The site on this nuclear transport factor 2 family protein from Cyanophyceae poses a mixed chemical problem: a binder must cover a helical surface on which aromatic and small nonpolar residues lie beside charged and amide side chains. All structures and binding effects described here were predicted by computation, and none was measured.

Target sequence: MQAEIIDVVNRIGLMADRRDWQACRDVFSDRVETDYTSLNGGQPTSVNADDLINGWKAFFTQTFTTTQHLIGSHVVTITGDRAICLSNFQAHHVYLDTQKGTWTLGGFYEHTLVHTADGWRVNRMKMTWTWEQGTRP

Starting minibinder, 93 residues: MSEIEELREKLREVYRRIAKRYKKDPGNIILFQQAIIIDNVISYIDNPKIIKKFVKSFIEFLESYLKNNGEDDEDIKELYEILKELKEVLKKQ

Backbone model:
């Protein structure tokens, strides 16, 4: 049960890095709360998962030649049909525009998951940015 | 002014409006993605090998967005029409 939740969380970054957008989409419920406010400010936003993944596909493919998300130090809490997974992350990005070089950031993820008939699915992502190096997009 | 340069100017105008919307709602990851993707298209519009792929993926994103969020977004509708026109211009090259 914990291993399945960790596998689901790891697939978000790994499948985006492998450009397997269907595998990345399959991780999510149909609607997802996104909270990247530590990086961007503002308020958390509820989005359609297809829009989120299609946006990631266009953004990553157009901006970077290579990305690598390393996610680890998972701490899983399960309550009934819901779970929270806390993790560390580091994400490295190599720009298509060679003059921009790279962008690397790190921090924490918090994922909320719900257990469905088809397995665990992510319906909330929170990223807490703590450091970065290079040129932000 | 060439067809490509006219389209670049139209894209810059739409970009300014999308970027302004994002500044007012910076938690909106969809607006963030849209703004960066428009900027990428503008930056690579003169590189036919790169831009054809960018236009294809961006059209797919906008079609999904309009389907899921309704037809009331005039900036996105205008952007979609510009990209369709750009796609046709690129076929001629």
């Amino acid at each position: 049960m914990q291993a399945e939740i960790i596998d689901v969380v790891n697939r978000i970054g790994l499948m985006a890095d492998r450009r397997d957008w269907q595998a990345c989409r399959d991780v999510f419920s149909d609607r997802v709360e996104t909270d990247y406010t530590s990086l961007n400010g503002g308020q958390p936003t509820s989005v359609n998962a297809d829009d989120l993944i299609n946006g990631w596909k266009a953004f990553f493919t157009q901006t970077f030649t290579t990305t690598q998300h390393l996610i680890g130090s998972h701490v899983v809490t399960i309550t009934g049909d819901r779970a929270i997974c806390l993790s560390n992350f580091q994400a490295h990005h190599v720009y298509l525009d060679t003059q921009k070089g790279t962008w690397t950031l790190g921090g924490f993820y918090e994922h909320t998951l719900v257990h469905t008939a088809d397995g665990w699915r992510v319906n909330r992502m929170k990223m807490t940015w703590t450091w970065e190096q290079g040129t932000r997009p | 002014m060439s067809e490509i340069e006219e389209l670049r100017e139209k894209l810059r105008e739409v970009y300014r409006r999308i970027a302004k919307r994002y500044k007012k709602d910076p938690g909106n990851i969809i607006l963030f993605q849209q703004a960066i993707i428009i900027d990428n298209v503008i930056s690579y519009i003169d590189n036919p090998k790169i831009i054809k792929k960018f236009v294809k993926s961006f059209i797919e994103f906008l079609e999904s967005y309009l389907k899921n969020n309704g037809e009331d977004d005039e900036d996105i509708k205008e952007l979609y029409e510009i990209l369709k026109e750009l796609k046709e211009v690129l076929k001629k090259q």

The binder met the target through its second and third helices and the loop before helix 2. Each trial was made on the baseline, the best design up to that point, and compared with it. Replaced residues always belong to the binder.

## Trial 1

In P26L+I37Y+N40S, the loop proline had rested on target G41 and G42. On helix 2, I37 had packed against target A58, F59 and Q62, and N40 had hydrogen-bonded to target T63. Predicted affinity decreased sharply. No reliable binding mode emerged, and the three replacements could not be judged separately.

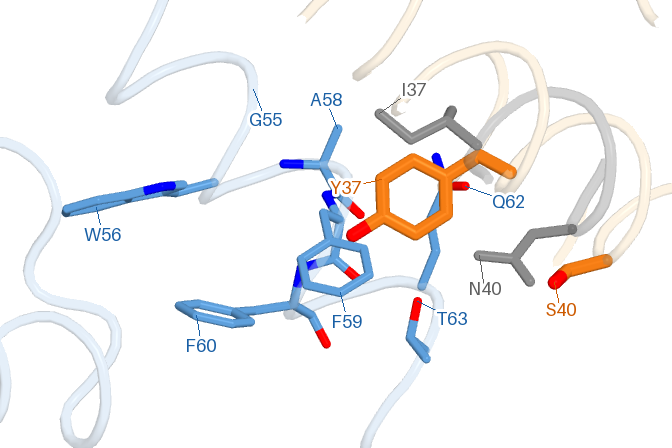
I37Y+N40S overlaid on the earlier pose, with old side chains gray, new ones orange and target residues, including A58, F59, Q62 and T63, blue. Here and below, any dashes link polar atoms that lie close in one sampled model; the text counts only contacts that most of the models share.

## Trial 2

I30D+F58Y replaced a helix 2 isoleucine lying against target V47 and D51, and a helix 3 phenylalanine grazing target Q62. The predicted effect was strongly negative, and the pose became uncertain. Aspartate plausibly removed nonpolar cover from the valine and repelled target D51, although it was not tested alone.

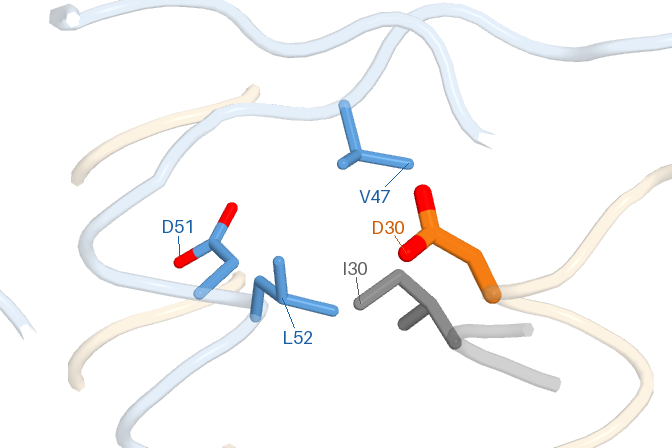
I30D beside target V47, D51 and L52.

## Trial 3

F54L+F61S+Y65R altered helix 3, where F54 had contacted target Q62, F61 had covered target N54 and G55, and Y65 had brushed target D51. The variant was inferior by the score and could not be placed confidently. Removing three aromatic rings may have left this helix too little packing surface.

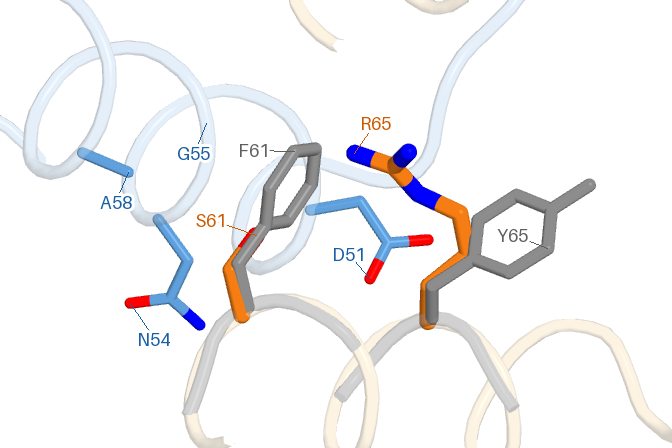
F61S+Y65R with target D51, N54, G55 and A58.

## Trial 4

Before P26G+N28D+I30E, P26 lay on target G41 and G42, N28 skimmed target T45, and I30 met target V47 and D51. A large predicted loss followed, with no dependable pose. A more flexible loop and added negative charge near target D51 were both possible causes.

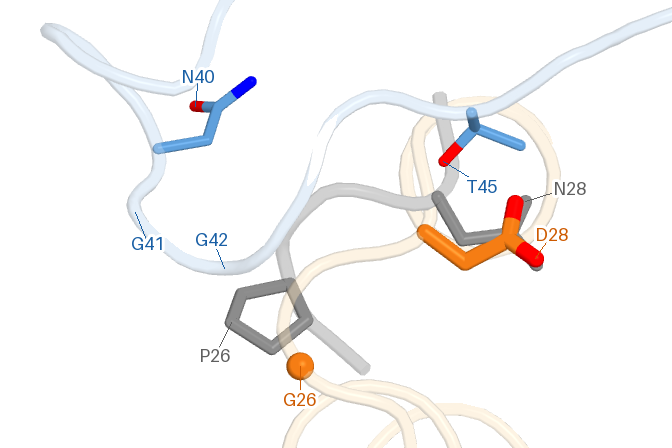
P26G+N28D overlaid on the earlier pose, near target N40, G41, G42 and T45.

## Trial 5

I29V+K53R+F54W changed residues that had, respectively, packed against target L52, grazed T61 and engaged Q62. Predicted affinity decreased. V29 met target T34 instead, R53 made no stable contact, and W54 reached target Q62 and L96 but lacked the backbone hydrogen bond. Binder E60 lost its salt bridge to target K57, and binder S64 its bonds to target D51 and N54, suggesting an unfavorable shift of helix 3.

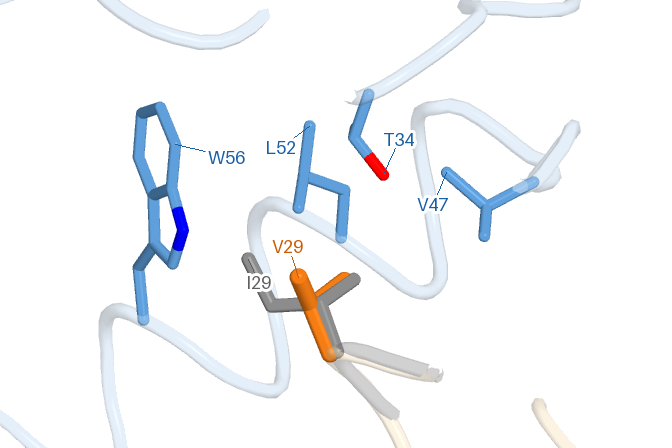
I29V among target T34, V47, L52 and W56.

## Trial 6

S64N replaced a helix 3 serine that had hydrogen-bonded to target D51 and N54. This single replacement was predicted to be deleterious, and it left the binding mode unresolved. Asparagine can also form hydrogen bonds, but it probably did not fit a spacing suited to a short hydroxyl side chain.

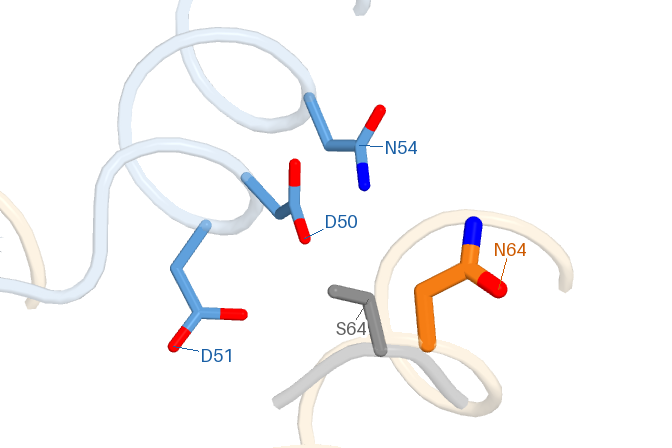
S64N facing target D50, D51 and N54.

## Trial 7

In K53V+F61M, the lysine had only brushed target T61, whereas the phenylalanine had covered target N54 and G55. The pair was predicted to be neutral and was not retained. V53 remained peripheral, and M61 kept the ring's partners while adding target A58. A flexible nonpolar chain could apparently stand in for the ring.

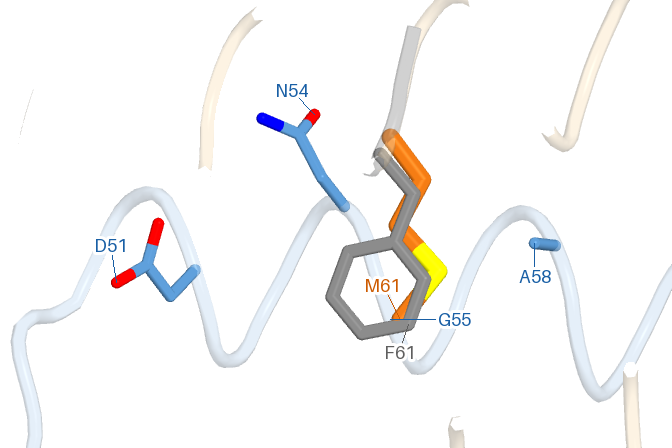
F61M over target D51, N54, G55 and A58.

## Trial 8

F54Y+S64P affected the ring against target Q62 and the hydroxyl bonded to target D51 and N54. The result was far inferior by the score, with no trustworthy pose. Proline lacks both the hydroxyl and a backbone amide hydrogen and may have distorted helix 3, though the tyrosine could also have contributed.

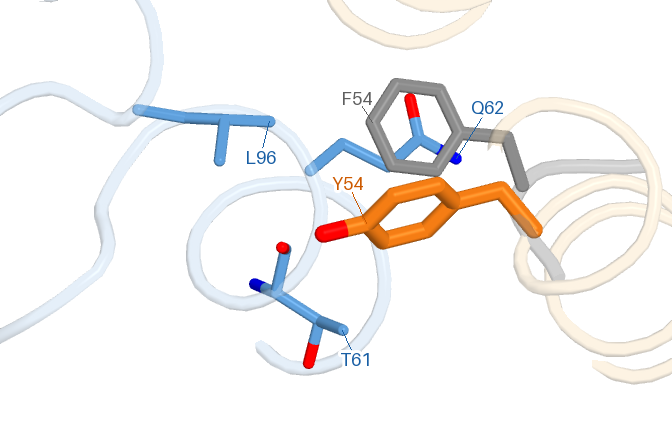
F54Y overlaid on the earlier pose, near target T61, Q62 and L96.

## Trial 9

In F32M+F54L+N68D, F32 had skimmed target F59, F54 had engaged target Q62, and N68 had touched target N48 while hydrogen-bonding to D51. Predicted affinity fell steeply, and the complex could not be modelled reliably. One likely factor was the conversion of a hydrogen-bond donor into a carboxylate facing target D51.

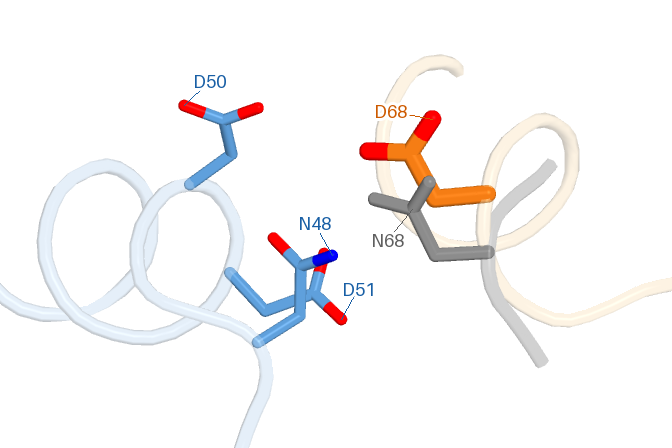
N68D beside target N48, D50 and D51.

## Trial 10

I29D+K53R replaced the helix 2 isoleucine resting on target L52 and the lysine at the edge of target T61. The predicted loss was large, and no convincing pose remained. The cost of stripping water from a carboxylate beside leucine seemed a likelier cause than the conservative change at position 53.

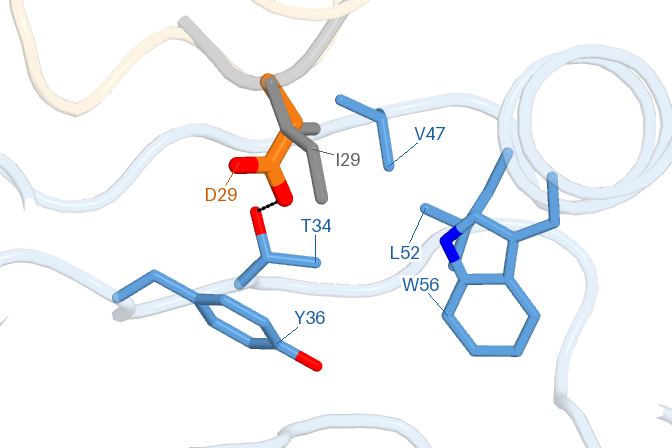
I29D among target T34, Y36, V47, L52 and W56.

## Trial 11

Q33L+I36L altered successive turns of helix 2, where Q33 had lain over target G55 and I36 against target F59 and P137. The predicted effect was strongly positive, and both replacements entered the baseline. L33 reached target W56 and F59 as well as G55. L36 kept only target F59, and binder Y44 ceased to pack against target L96. Glycine leaves room on a helix surface, and leucine probably filled it while burying the neighboring aromatic rings better than a polar amide could. The contacts thus pointed to position 33, but neither replacement was isolated.

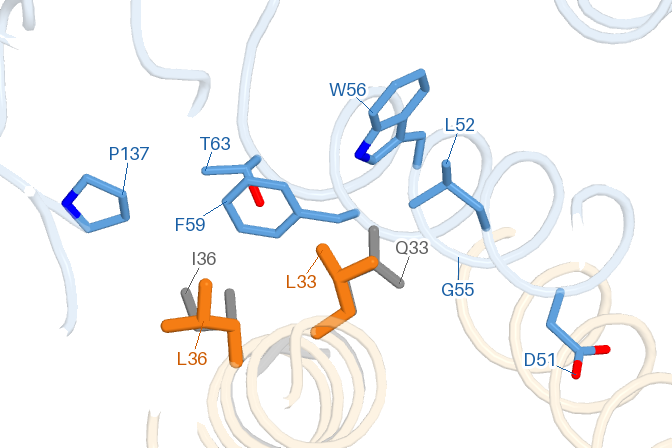
Q33L+I36L with target G55, W56, F59 and P137.

## Trial 12

N28M+N68Q exchanged a loop asparagine that had grazed target T45 and a helix 3 asparagine that had engaged target N48 and D51. The pair was predicted to be highly deleterious, and its placement was uncertain. The longer glutamine may have put its amide out of register, but an effect of the methionine could not be excluded.

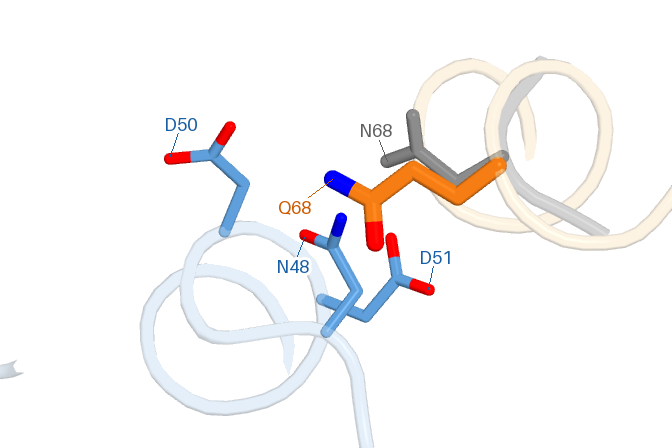
N68Q overlaid on the earlier pose, near target N48, D50 and D51.

## Trial 13

S57N replaced a helix 3 serine that sat against target A58. Predicted affinity increased, and the replacement was carried forward. N57 preserved that contact and added a hydrogen bond to target T61, presumably because its amide spanned a gap that serine could not.

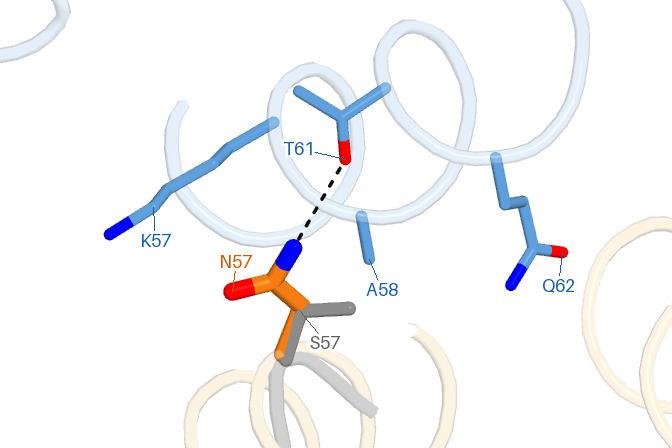
S57N beside target K57, A58, T61 and Q62.

## Trial 14

Before F58Y+E60L+S64L, F58 brushed target A58, E60 formed a salt bridge with target K57, and S64 bonded to target D51 and N54. The predicted effect was negative. Y58 and L60 had no persistent partners, and L64 merely grazed target N54. Binder Y44 gained a hydrogen bond to target D97, which apparently did not offset the polar pairings lost along helix 3.

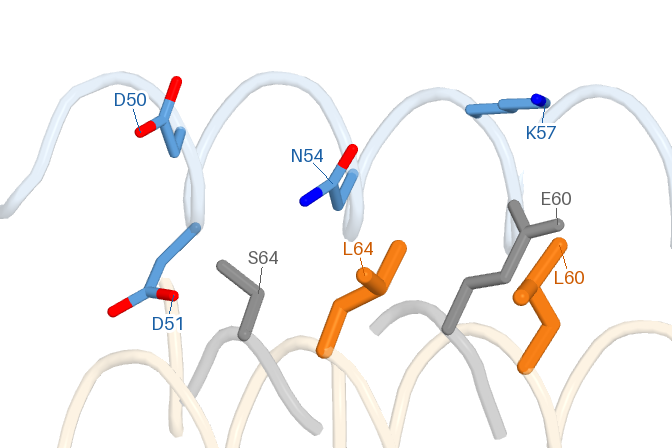
E60L+S64L facing target D50, D51, N54 and K57.

## Trial 15

Y44N shortened a helix 2 residue that now made only glancing contact with target L96 and D97. Predicted affinity was essentially unchanged, and the baseline kept tyrosine. N44 found no stable partner, consistent with a position that contributed little.

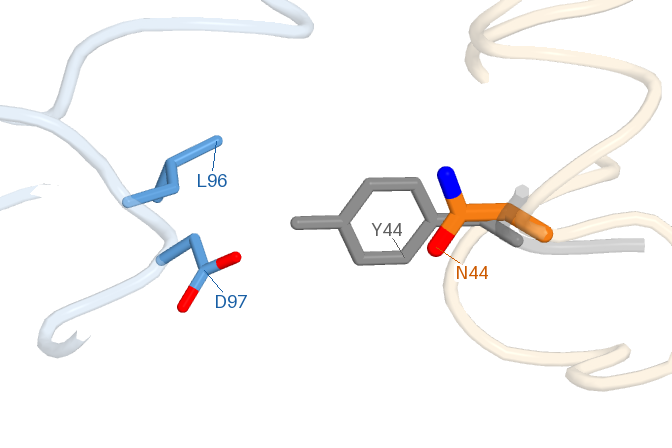
Y44N near target L96 and D97.

## Trial 16

S64H put an imidazole in place of the hydroxyl bridging target D51 and N54. The outcome was a predicted loss. H64 packed against and bonded to target N54 but no longer bonded to D51, suggesting that serine's value lay in being small enough to engage both.

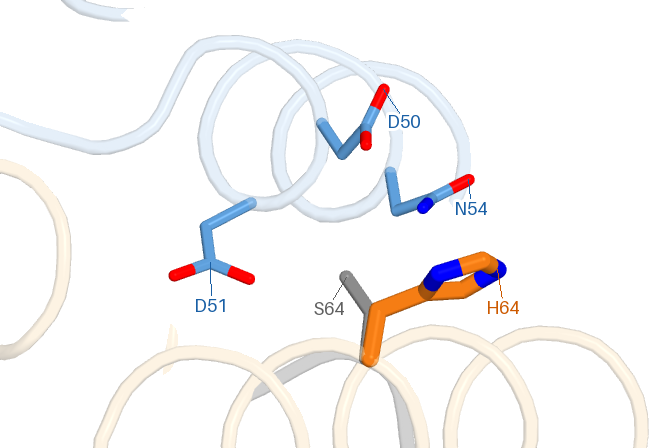
S64H facing target D50, D51 and N54.

## Trial 17

I29R replaced the isoleucine nestled against target T34 and L52. Predicted affinity decreased greatly, and no credible pose was obtained. As with aspartate in trial 10, charge appeared poorly suited to this largely nonpolar patch, and arginine's length may have added crowding.

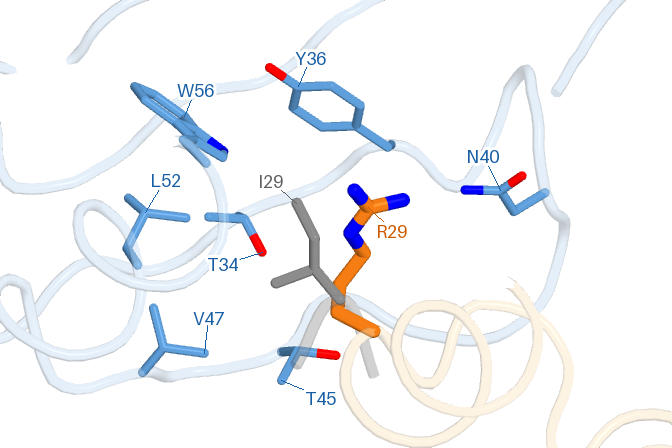
I29R among target T34, Y36, V47, L52 and W56.

## Trial 18

In G27Q+N57S+F61H, the glycine backbone had bonded to target T45, N57 had bonded to target T61, and F61 had covered target N54, G55 and A58. The variant was much inferior by the score. Q27 met target G42 and Q43 instead, binder P26 lost its glycine contacts, and S57 kept only target A58. H61 gained hydrogen bonds to the target backbone at D51 and G55. Loop displacement and reversal of the favorable S57N may have outweighed these bonds, and burying histidine may itself have been costly.

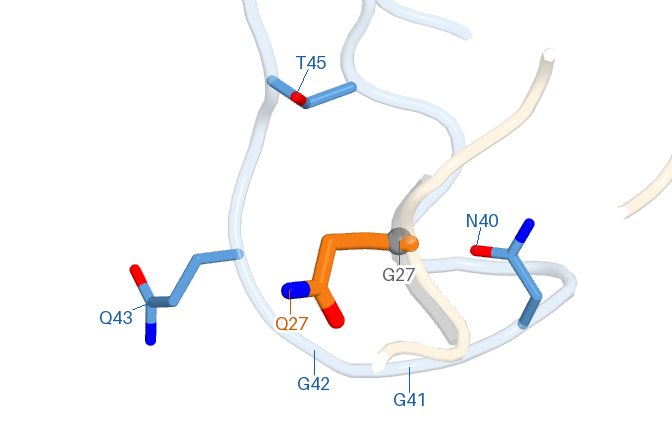
G27Q near target G41, G42, Q43 and T45.

## Trial 19

Before I30L+F32M+Y65I, I30 lay against target V47 and D51, F32 skimmed target N40, and Y65 made a backbone hydrogen bond with target D51. The combination was predicted to be beneficial and became the baseline. L30 and M32 kept the same partners, I65 added packing against target D51, and binder L36 regained target P137. Closer shape matching was plausible, but these modest contact changes did not identify the responsible replacement.

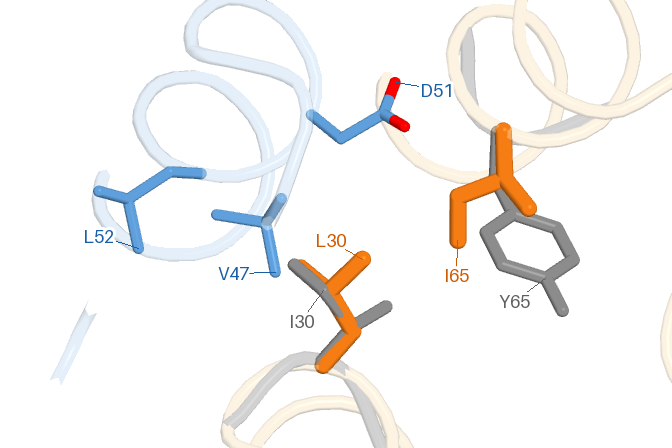
I30L+Y65I with target V47, D51 and L52.

## Final design and target preferences

The best design carried I30L+F32M+Q33L+I36L+S57N+Y65I and showed a large predicted gain over the start.

Final sequence: MSEIEELREKLREVYRRIAKRYKKDPGNILLMLQALIIDNVISYIDNPKIIKKFVKNFIEFLESILKNNGEDDEDIKELYEILKELKEVLKKQ

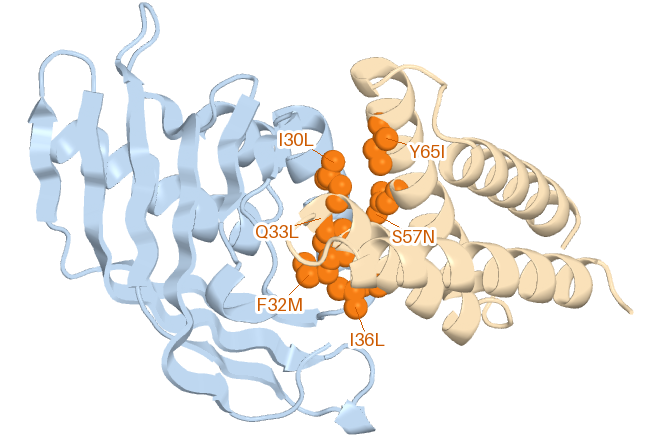
The final complex, with the target pale blue, the binder pale orange and side chains that differ from the start as orange spheres.

The predictions favored aliphatic side chains along binder helix 2: I29 against target T34 and L52, L30 against V47 and D51, L33 over G55, W56 and F59, and L36 and I37 around F59. Every variant with a charge at position 29 or 30 showed a large predicted loss. Flanking this core, binder P26 and G27 met the target's G41, G42 and T45, and binder N40 bonded to target Q62 and T63, although none of the three was varied alone.

On helix 3, the predictions favored a large nonpolar residue at 61, phenylalanine or methionine, among polar side chains of matched length. Binder S64, N68 and N69 converged on target D51, and binder E60 paired with target K57. Asparagine was preferred to serine at 57, though its bond to target T61 did not persist in the final model. Positions 44 and 53 appeared tolerant. Replacing S64 was consistently disfavored, as were, on the weaker evidence of combined replacements, changes to F54 or N68.